A tryptophan in a loop beside several β-strands marks the binding site on this target, a DUF6795 domain-containing protein from Stappiaceae.

Target sequence: MAAVISVVLGTNAMALFGTNVIFSEVSGTVIKNGQPVEGAKVLQITLWSKPGEVPEKAVLTDKNGQFSFPEISRPAGFSNFLPGEITIVQKINIEFDGKEYRGWLNTKTNYEREGERNRPLRFICDLDHTPSNTGDDFGVCRLA

Starting minibinder, 92 residues: MEEKEIKRLKRKIKGNARMLLKDPKYKKLKKKVAGVIDSVDDIEVLKELLKIFYALFEIKSPEERREAFEKARKKLGDEIADKLIKIFDEMR

Predicted structure:
């Protein structure tokens, strides 16, 4: 019984039905002055097709300054067959000590898992970093 | 490698433009922006445009929007800057 269930769950059912990954799984660490920041509010903001379609999420960093957000995905549907470009604006923002920090900005143009940068979204967010606003340096978070 | 990066940048900038101009009343403006972006072959200009188009999500006034493009004029060139300023000035 359990082995059969495990085999069924281990098959790639998503290959049969398809899944649109809207925001790949996120993990990261917030630091300031070289030290982890506990209690910083980290916001995950997603702009996709319609306002409010993907609710904003917020978490607090733990004692080690760590935060995470699970993957946001939706079942693939008829929209996948329609002509048009995929656009998902992805934001990570951080609030700490009454100050707001732009963390990470990206425009995902595909529905692939980890298709944002073809690597896991693991961030180091240094609240003392001044972004250059060039390349991929648009906020205090960088991919580690 | 550079051609792949140029295509990637164009997709992202046009995606940002579609989001900024998603109201159906901006259908013609959206097409004009896409045409301007498609006309750019200089990777450094595209990098600057991506920066500006991300900033536009946070800019609320037409004056600040124009200033963002004006500050970048030296990098964008007069033609690209003028075209985009004109398009976004029509946004109401």
């Amino acid at each position: 019984m359990a082995a059969v269930i495990s085999v069924v769950l281990g098959t790639n059912a998503m290959a049969l039905f398809g899944t649109n990954v809207i925001f790949s799984e996120v993990s990261g660490t917030v630091i300031k002055n070289g030290q982890p920041v506990e209690g910083a509010k980290v916001l995950q903001i997603t702009l996709w097709s319609k306002p409010g379609e993907v609710p904003e999420k917020a978490v607090l960093t733990d004692k080690n300054g760590q935060f995470s957000f699970p993957e946001i995905s939706r079942p693939a549907g008829f929209s996948n067959f329609l002509p048009g470009e995929i656009t998902i604006v992805q934001k990570i923002n951080i609030e700490f000590d009454g100050k707001e920090y732009r963390g990470w900005l990206n425009t995902k143009t595909n529905y692939e898992r980890e298709g944002e940068r073809n690597r896991p979204l693991r961030f180091i967010c240094d609240l003392d970093h001044t972004p250059s606003n060039t390349g991929d340096d648009f906020g205090v978070c960088r991919l580690a | 490698m550079e051609e792949k990066e140029i295509k990637r940048l164009k997709r992202k900038i046009k995606g940002n433009a579609r989001m900024l101009l998603k109201d159906p009343k901006y259908k013609k403006l959206k097409k004009k922006v896409a045409g301007v972006i498609d006309s750019v072959d200089d990777i450094e200009v595209l990098k600057e445009l991506l920066k500006i188009f991300y900033a536009l999500f946070e800019i609320k006034s037409p004056e600040e929007r124009r200033e963002a493009f004006e500050k970048a004029r030296k990098k964008l060139g007069d033609e690209i800057a003028d075209k985009l300023i004109k398009i976004f000035d029509e946004m109401r």

Nothing here is measured: the structures are predicted, and each outcome reflects a model's judgment of the interface. Every round mutates the binder and compares it with the reference, the best design so far.

Round 1. Binder K12, on helix 1, hydrogen-bonds to target N106 and rests against T107. What does K12W do?

Result: Predicted affinity is lower, and the binder cannot be placed reliably. A bulky indole may suit this polar spot less than a flexible lysine.

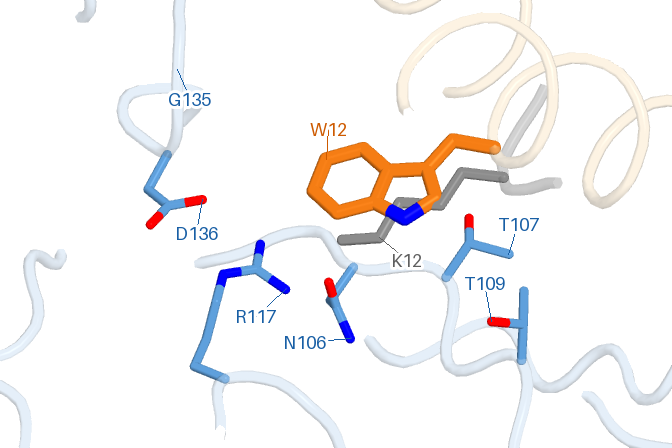
K12W near target N106 and T107, with the old side chain gray, the new one orange and target residues blue. Only one of the repeated predictions is pictured each time, with dashes for its possible hydrogen bonds; the text goes by what most predictions agree on, which may be fewer bonds.

Round 2. On helix 1, R11 grazes target T109, while K12 meets target N106 and T107. How does R11F + K12L fare?

Result: It ranks worse, with no dependable pose. Hydrophobic groups may fit these polar surroundings poorly, though neither mutation is isolated.

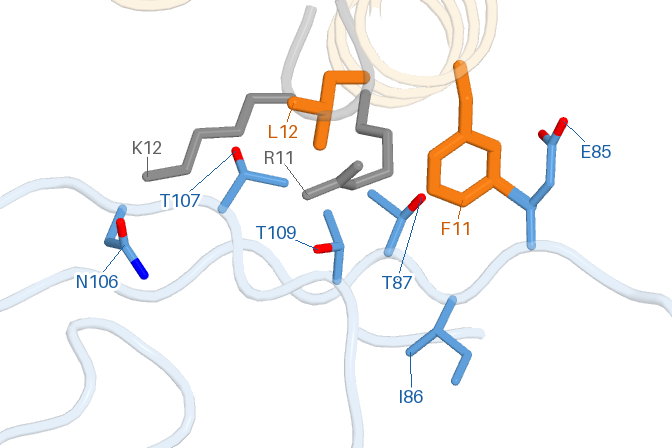
R11F + K12L beside target E85, N106, T107 and T109.

Round 3. M19, also on helix 1, nestles among target L47, W48, T87 and V89, and K12 reaches target N106 and T107. What follows from K12A + M19A?

Result: Computed binding goes down and the placement becomes uncertain. Alanine is probably too short to replace one or both side chains.

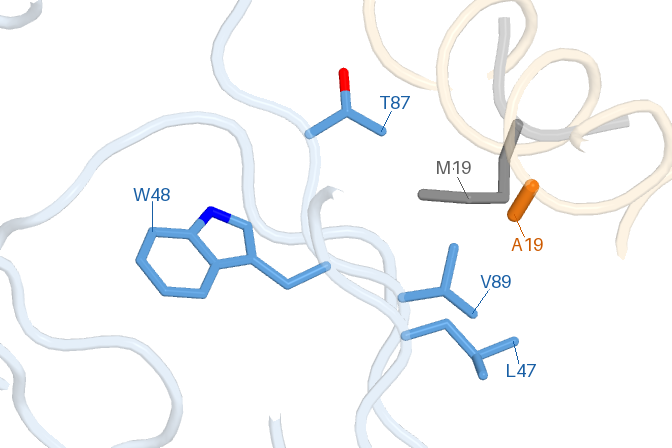
M19A among target L47, W48, T87 and V89.

Round 4. Y54, on helix 3, lies against target L105, N106 and F138 and hydrogen-bonds to T107, while M19 covers the patch around target L47. What is the effect of M19F + Y54K?

Result: The predicted effect is negative, and no trustworthy pose emerges. Rigid phenylalanine may fit less well than methionine, but the two mutations cannot be separated here.

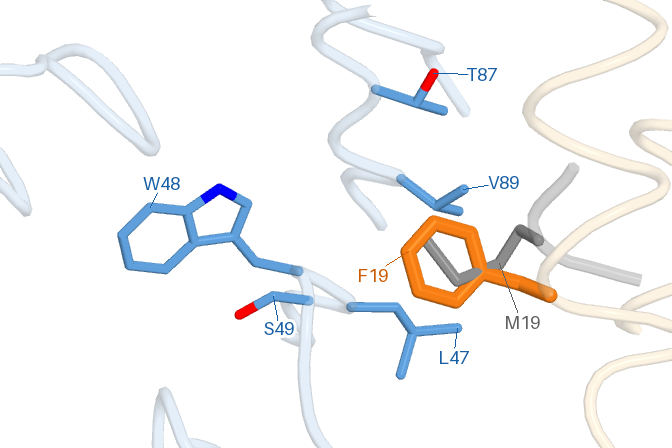
M19F beside target L47, W48 and V89.

Round 5. G15 on helix 1 skims target T87, and E58 on helix 3 forms a salt bridge with target K91. Where does G15A + E58F rank?

Result: It ranks worse, without a settled pose. Losing the charge pair is a plausible cause, as is crowding at position 15.

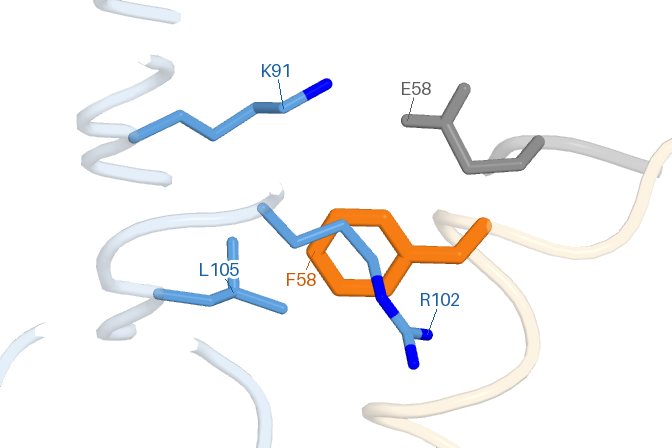
E58F near target K91, R102 and L105.

Round 6. Binder Y54 hydrogen-bonds to both the backbone and side chain of target T107. What happens when Y54F removes its hydroxyl?

Result: Predicted affinity is about the same, and the reference stays. F54 still touches target L105 and N106 but loses T107 and F138, suggesting that those hydrogen bonds add little overall.

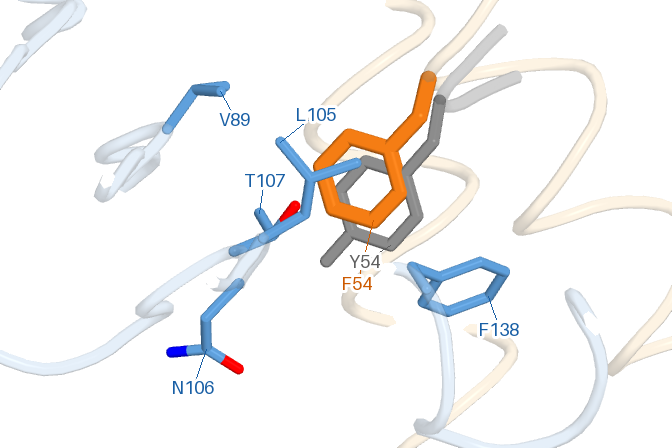
Y54F with target L105, N106, T107 and F138.

Round 7. R18 on helix 1 brushes target E85 and T87, and K51 on helix 3 leans on target N133 and F138. What comes of R18P + K51Y?

Result: The variant is predicted to bind worse, and its position is unclear. Proline may disrupt helix 1, although the tyrosine could also contribute.

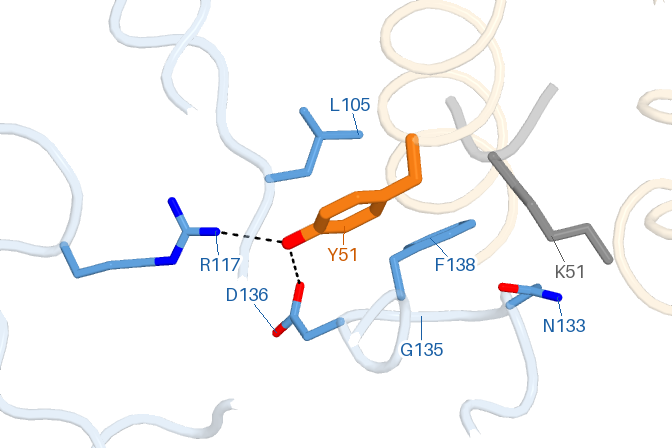
K51Y near target N133, G135 and F138.

Round 8. L20 on helix 1 has no lasting target contact, whereas K51 touches target N133 and F138. How does L20I + K51V compare?

Result: It ranks about level, so neither mutation is kept. V51 holds the same partners, suggesting that lysine's charge is dispensable there. Binder R8 also no longer sits close to target R117.

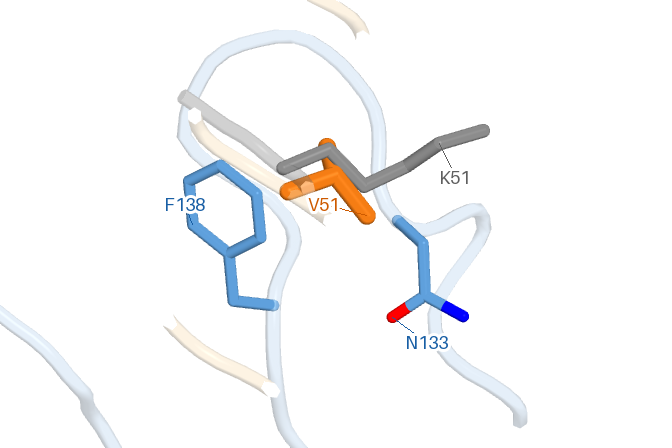
K51V beside target N133 and F138.

Round 9. On helix 1, R8 lies near the similarly charged target R117, and N16 hydrogen-bonds to target T107. What does R8P + N16E do?

Result: Computed binding goes down, with no reliable placement. Proline may distort the helix, and glutamate cannot donate a hydrogen bond as asparagine can.

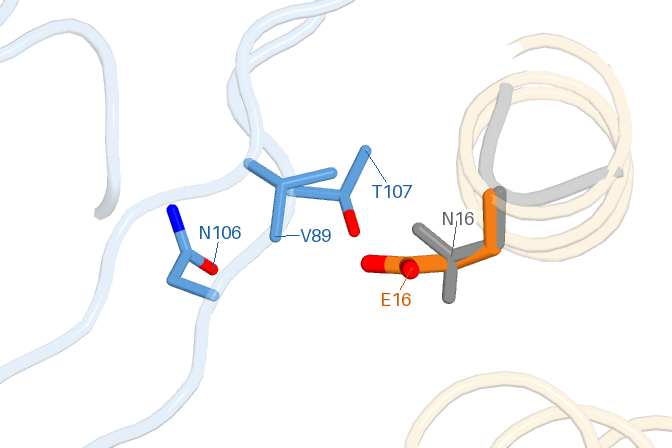
N16E, laid onto the earlier design's pose, near target V89, N106 and T107.

Round 10. Binder Y54 contacts target L105, N106, T107 and F138. How does Y54R fare?

Result: Predicted affinity is essentially unchanged, and the reference stands. The pose shifts, with R54 hydrogen-bonding to target T107 but approaching the positive R117. Binder K12 trades target N106 and T107 for T109, and binder K51 gains target G135 and D136. Gains and losses may cancel.

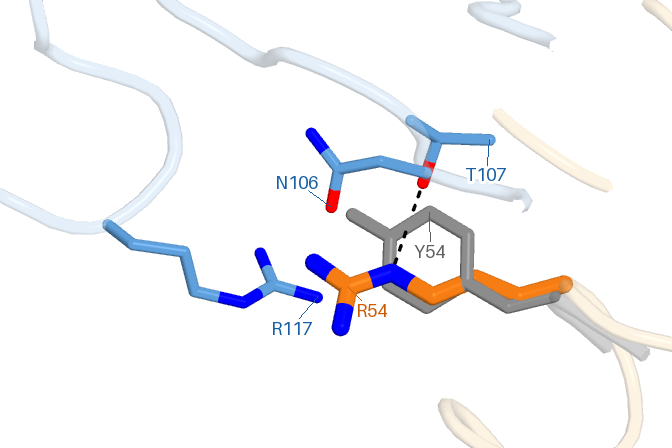
Y54R near target N106, T107 and R117, with the old binder laid onto the new pose.

Round 11. Binder G15 lightly touches target T87, and its neighbor N16 hydrogen-bonds to target T107. What follows from G15H + N16S?

Result: The predicted effect is strongly negative, and the pose is unresolved. Histidine may lack room, serine may fall short of its partner, or both.

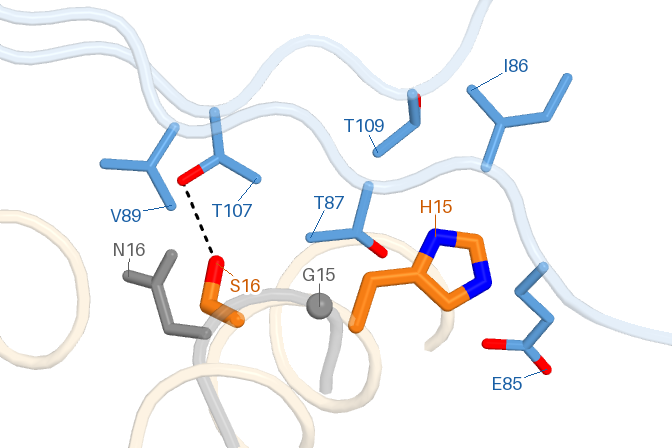
G15H + N16S near target T87, V89 and T107.

Round 12. On helix 3, K51 meets target N133 and F138, and Y54 meets target L105, N106, T107 and F138. Where does K51V + Y54K rank?

Result: It ranks better and becomes the reference. V51 touches target N133, and K54 lies along target L105 and F138, probably using its hydrocarbon stem. Binder K12 gains a hydrogen bond to the target T107 backbone, while binder F57 and E58 reach target L105 and R102, respectively. Slimmer or shorter side chains may let helix 3 settle closer. Neither mutation earns sole credit, but M19F now looks the likelier problem in round 4.

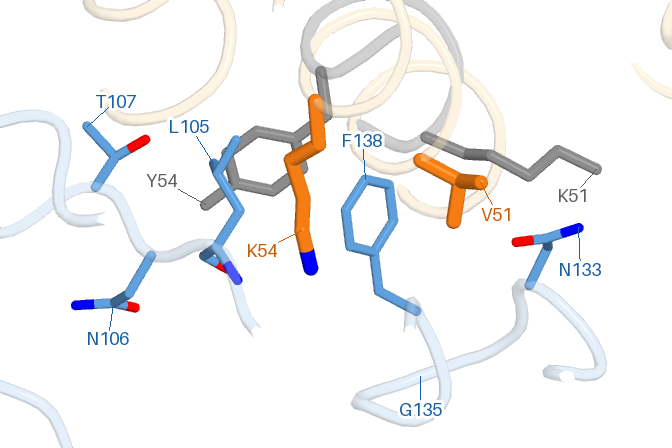
K51V + Y54K with target L105, N133 and F138.

Round 13. In this reference, neither R8 on helix 1 nor E90 on helix 5 consistently touches the target. What does R8E + E90K do?

Result: Predicted affinity is higher, and both mutations carry forward. E8 hydrogen-bonds to target T109 and binder E58 to target N93, while binder K12 loses its hydrogen bonds. Glutamate is a good acceptor for threonine's hydroxyl, which may explain the gain. K90 makes no steady contact, though an indirect contribution remains possible.

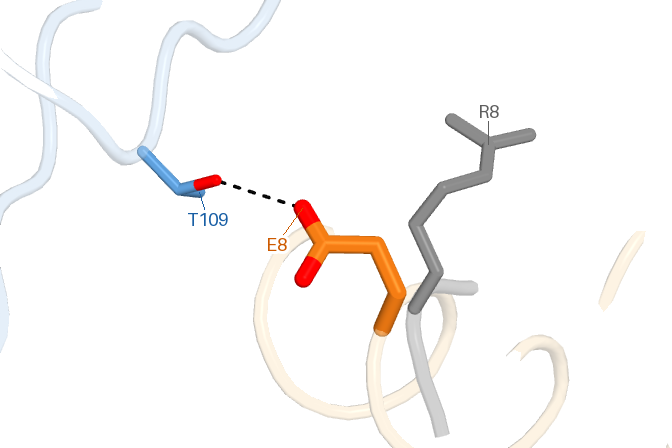
R8E beside target T109.

Round 14. Binder R11 now rests on target T109, and K54 on target L105 and F138. How does R11M + K54R compare?

Result: Computed binding goes down sharply. Both positions keep their partners, and R54 adds a hydrogen bond to the target G135 backbone. Binder M19 loses target W48, and binder E58 loses target N93. These modest changes do not explain so large a drop.

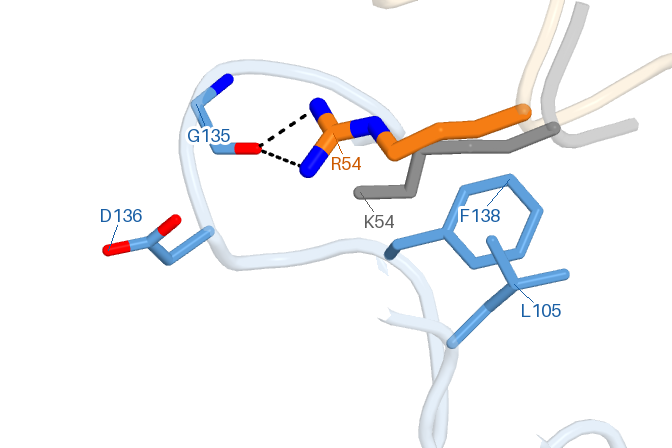
K54R with target L105, G135 and F138.

Round 15. K22, in a binder loop, only just reaches target W48. What is the effect of K22Y?

Result: The variant is predicted to bind far better and becomes the reference. Y22 lies against target K50 and P51, whose hydrocarbon stem and ring plausibly suit an aromatic face. Binder E8 now also presses on target T109, and binder R11 gains target E85 and a hydrogen bond to the I86 backbone. Binder M19 loses target W48, so that contact appears dispensable.

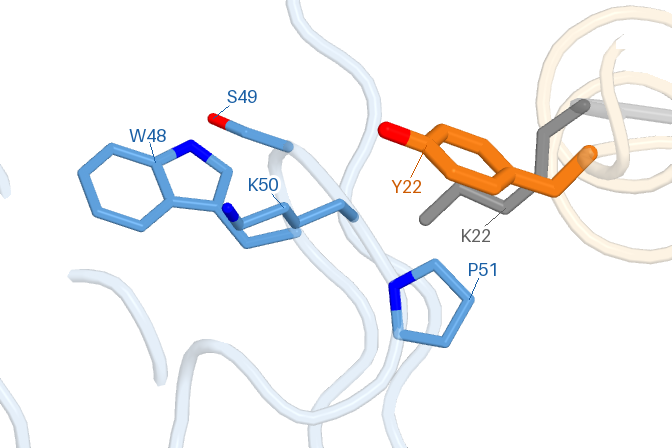
K22Y beside target W48, S49, K50 and P51.

Round 16. Binder R11 touches target E85 and T109 and hydrogen-bonds to the I86 and T109 backbones, while K54 covers target L105 and F138. What comes of R11E + K54L?

Result: It ranks far worse, with no credible pose, and is dropped. Glutamate cannot donate arginine's hydrogen bonds and may repel target E85, though branched leucine could also fit poorly.

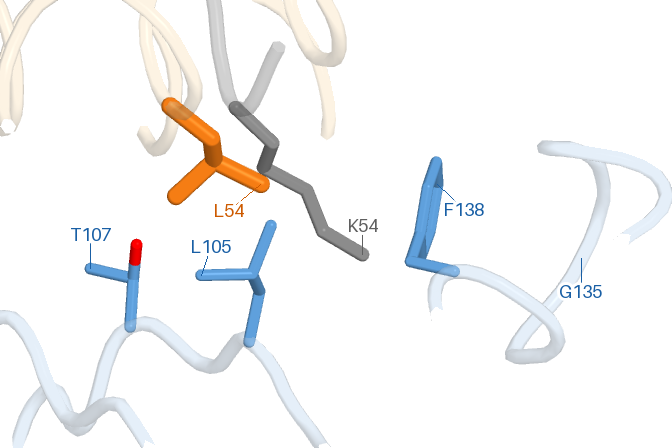
K54L near target L105, T107 and F138.

The best design overall comes from round 15. It carries R8E + K22Y + K51V + Y54K + E90K, ranks far better than the start and has a confidently predicted interface.

Final sequence: MEEKEIKELKRKIKGNARMLLYDPKYKKLKKKVAGVIDSVDDIEVLKELLVIFKALFEIKSPEERREAFEKARKKLGDEIADKLIKIFDKMR

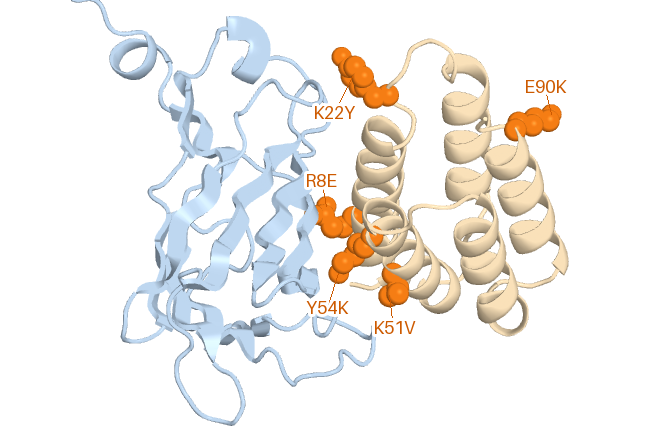
The final complex, with the target pale blue, the binder pale orange and side chains that differ from the start as orange spheres.

Along binder helix 1, the predictions favor polar side chains: an acceptor at position 8 for target T109, arginine at 11 for target E85 and nearby backbone, and K12 and N16 for target T107. Binder R18 hydrogen-bonds to target W48, S49 and T87. Flexible, hydrophobic M19 covers target L47, P51 and V89, and tyrosine at 22, against target K50 and P51, gives the clearest single predicted gain.

On helix 3, the favored arrangement pairs compact V51, by target N133, with slender K54 over target L105 and F138. Hydrophobic F57 meets target L47, V89 and L105, and acidic E58 pairs with target K91. Position 54 tolerates several side chains, depending on the accompanying mutations.

The predictions disfavor tryptophan at binder position 12. On the weaker evidence of paired mutations, they also argue against prolines in helix 1, enlarging G15, and replacing the binder's R11, N16, M19 or E58.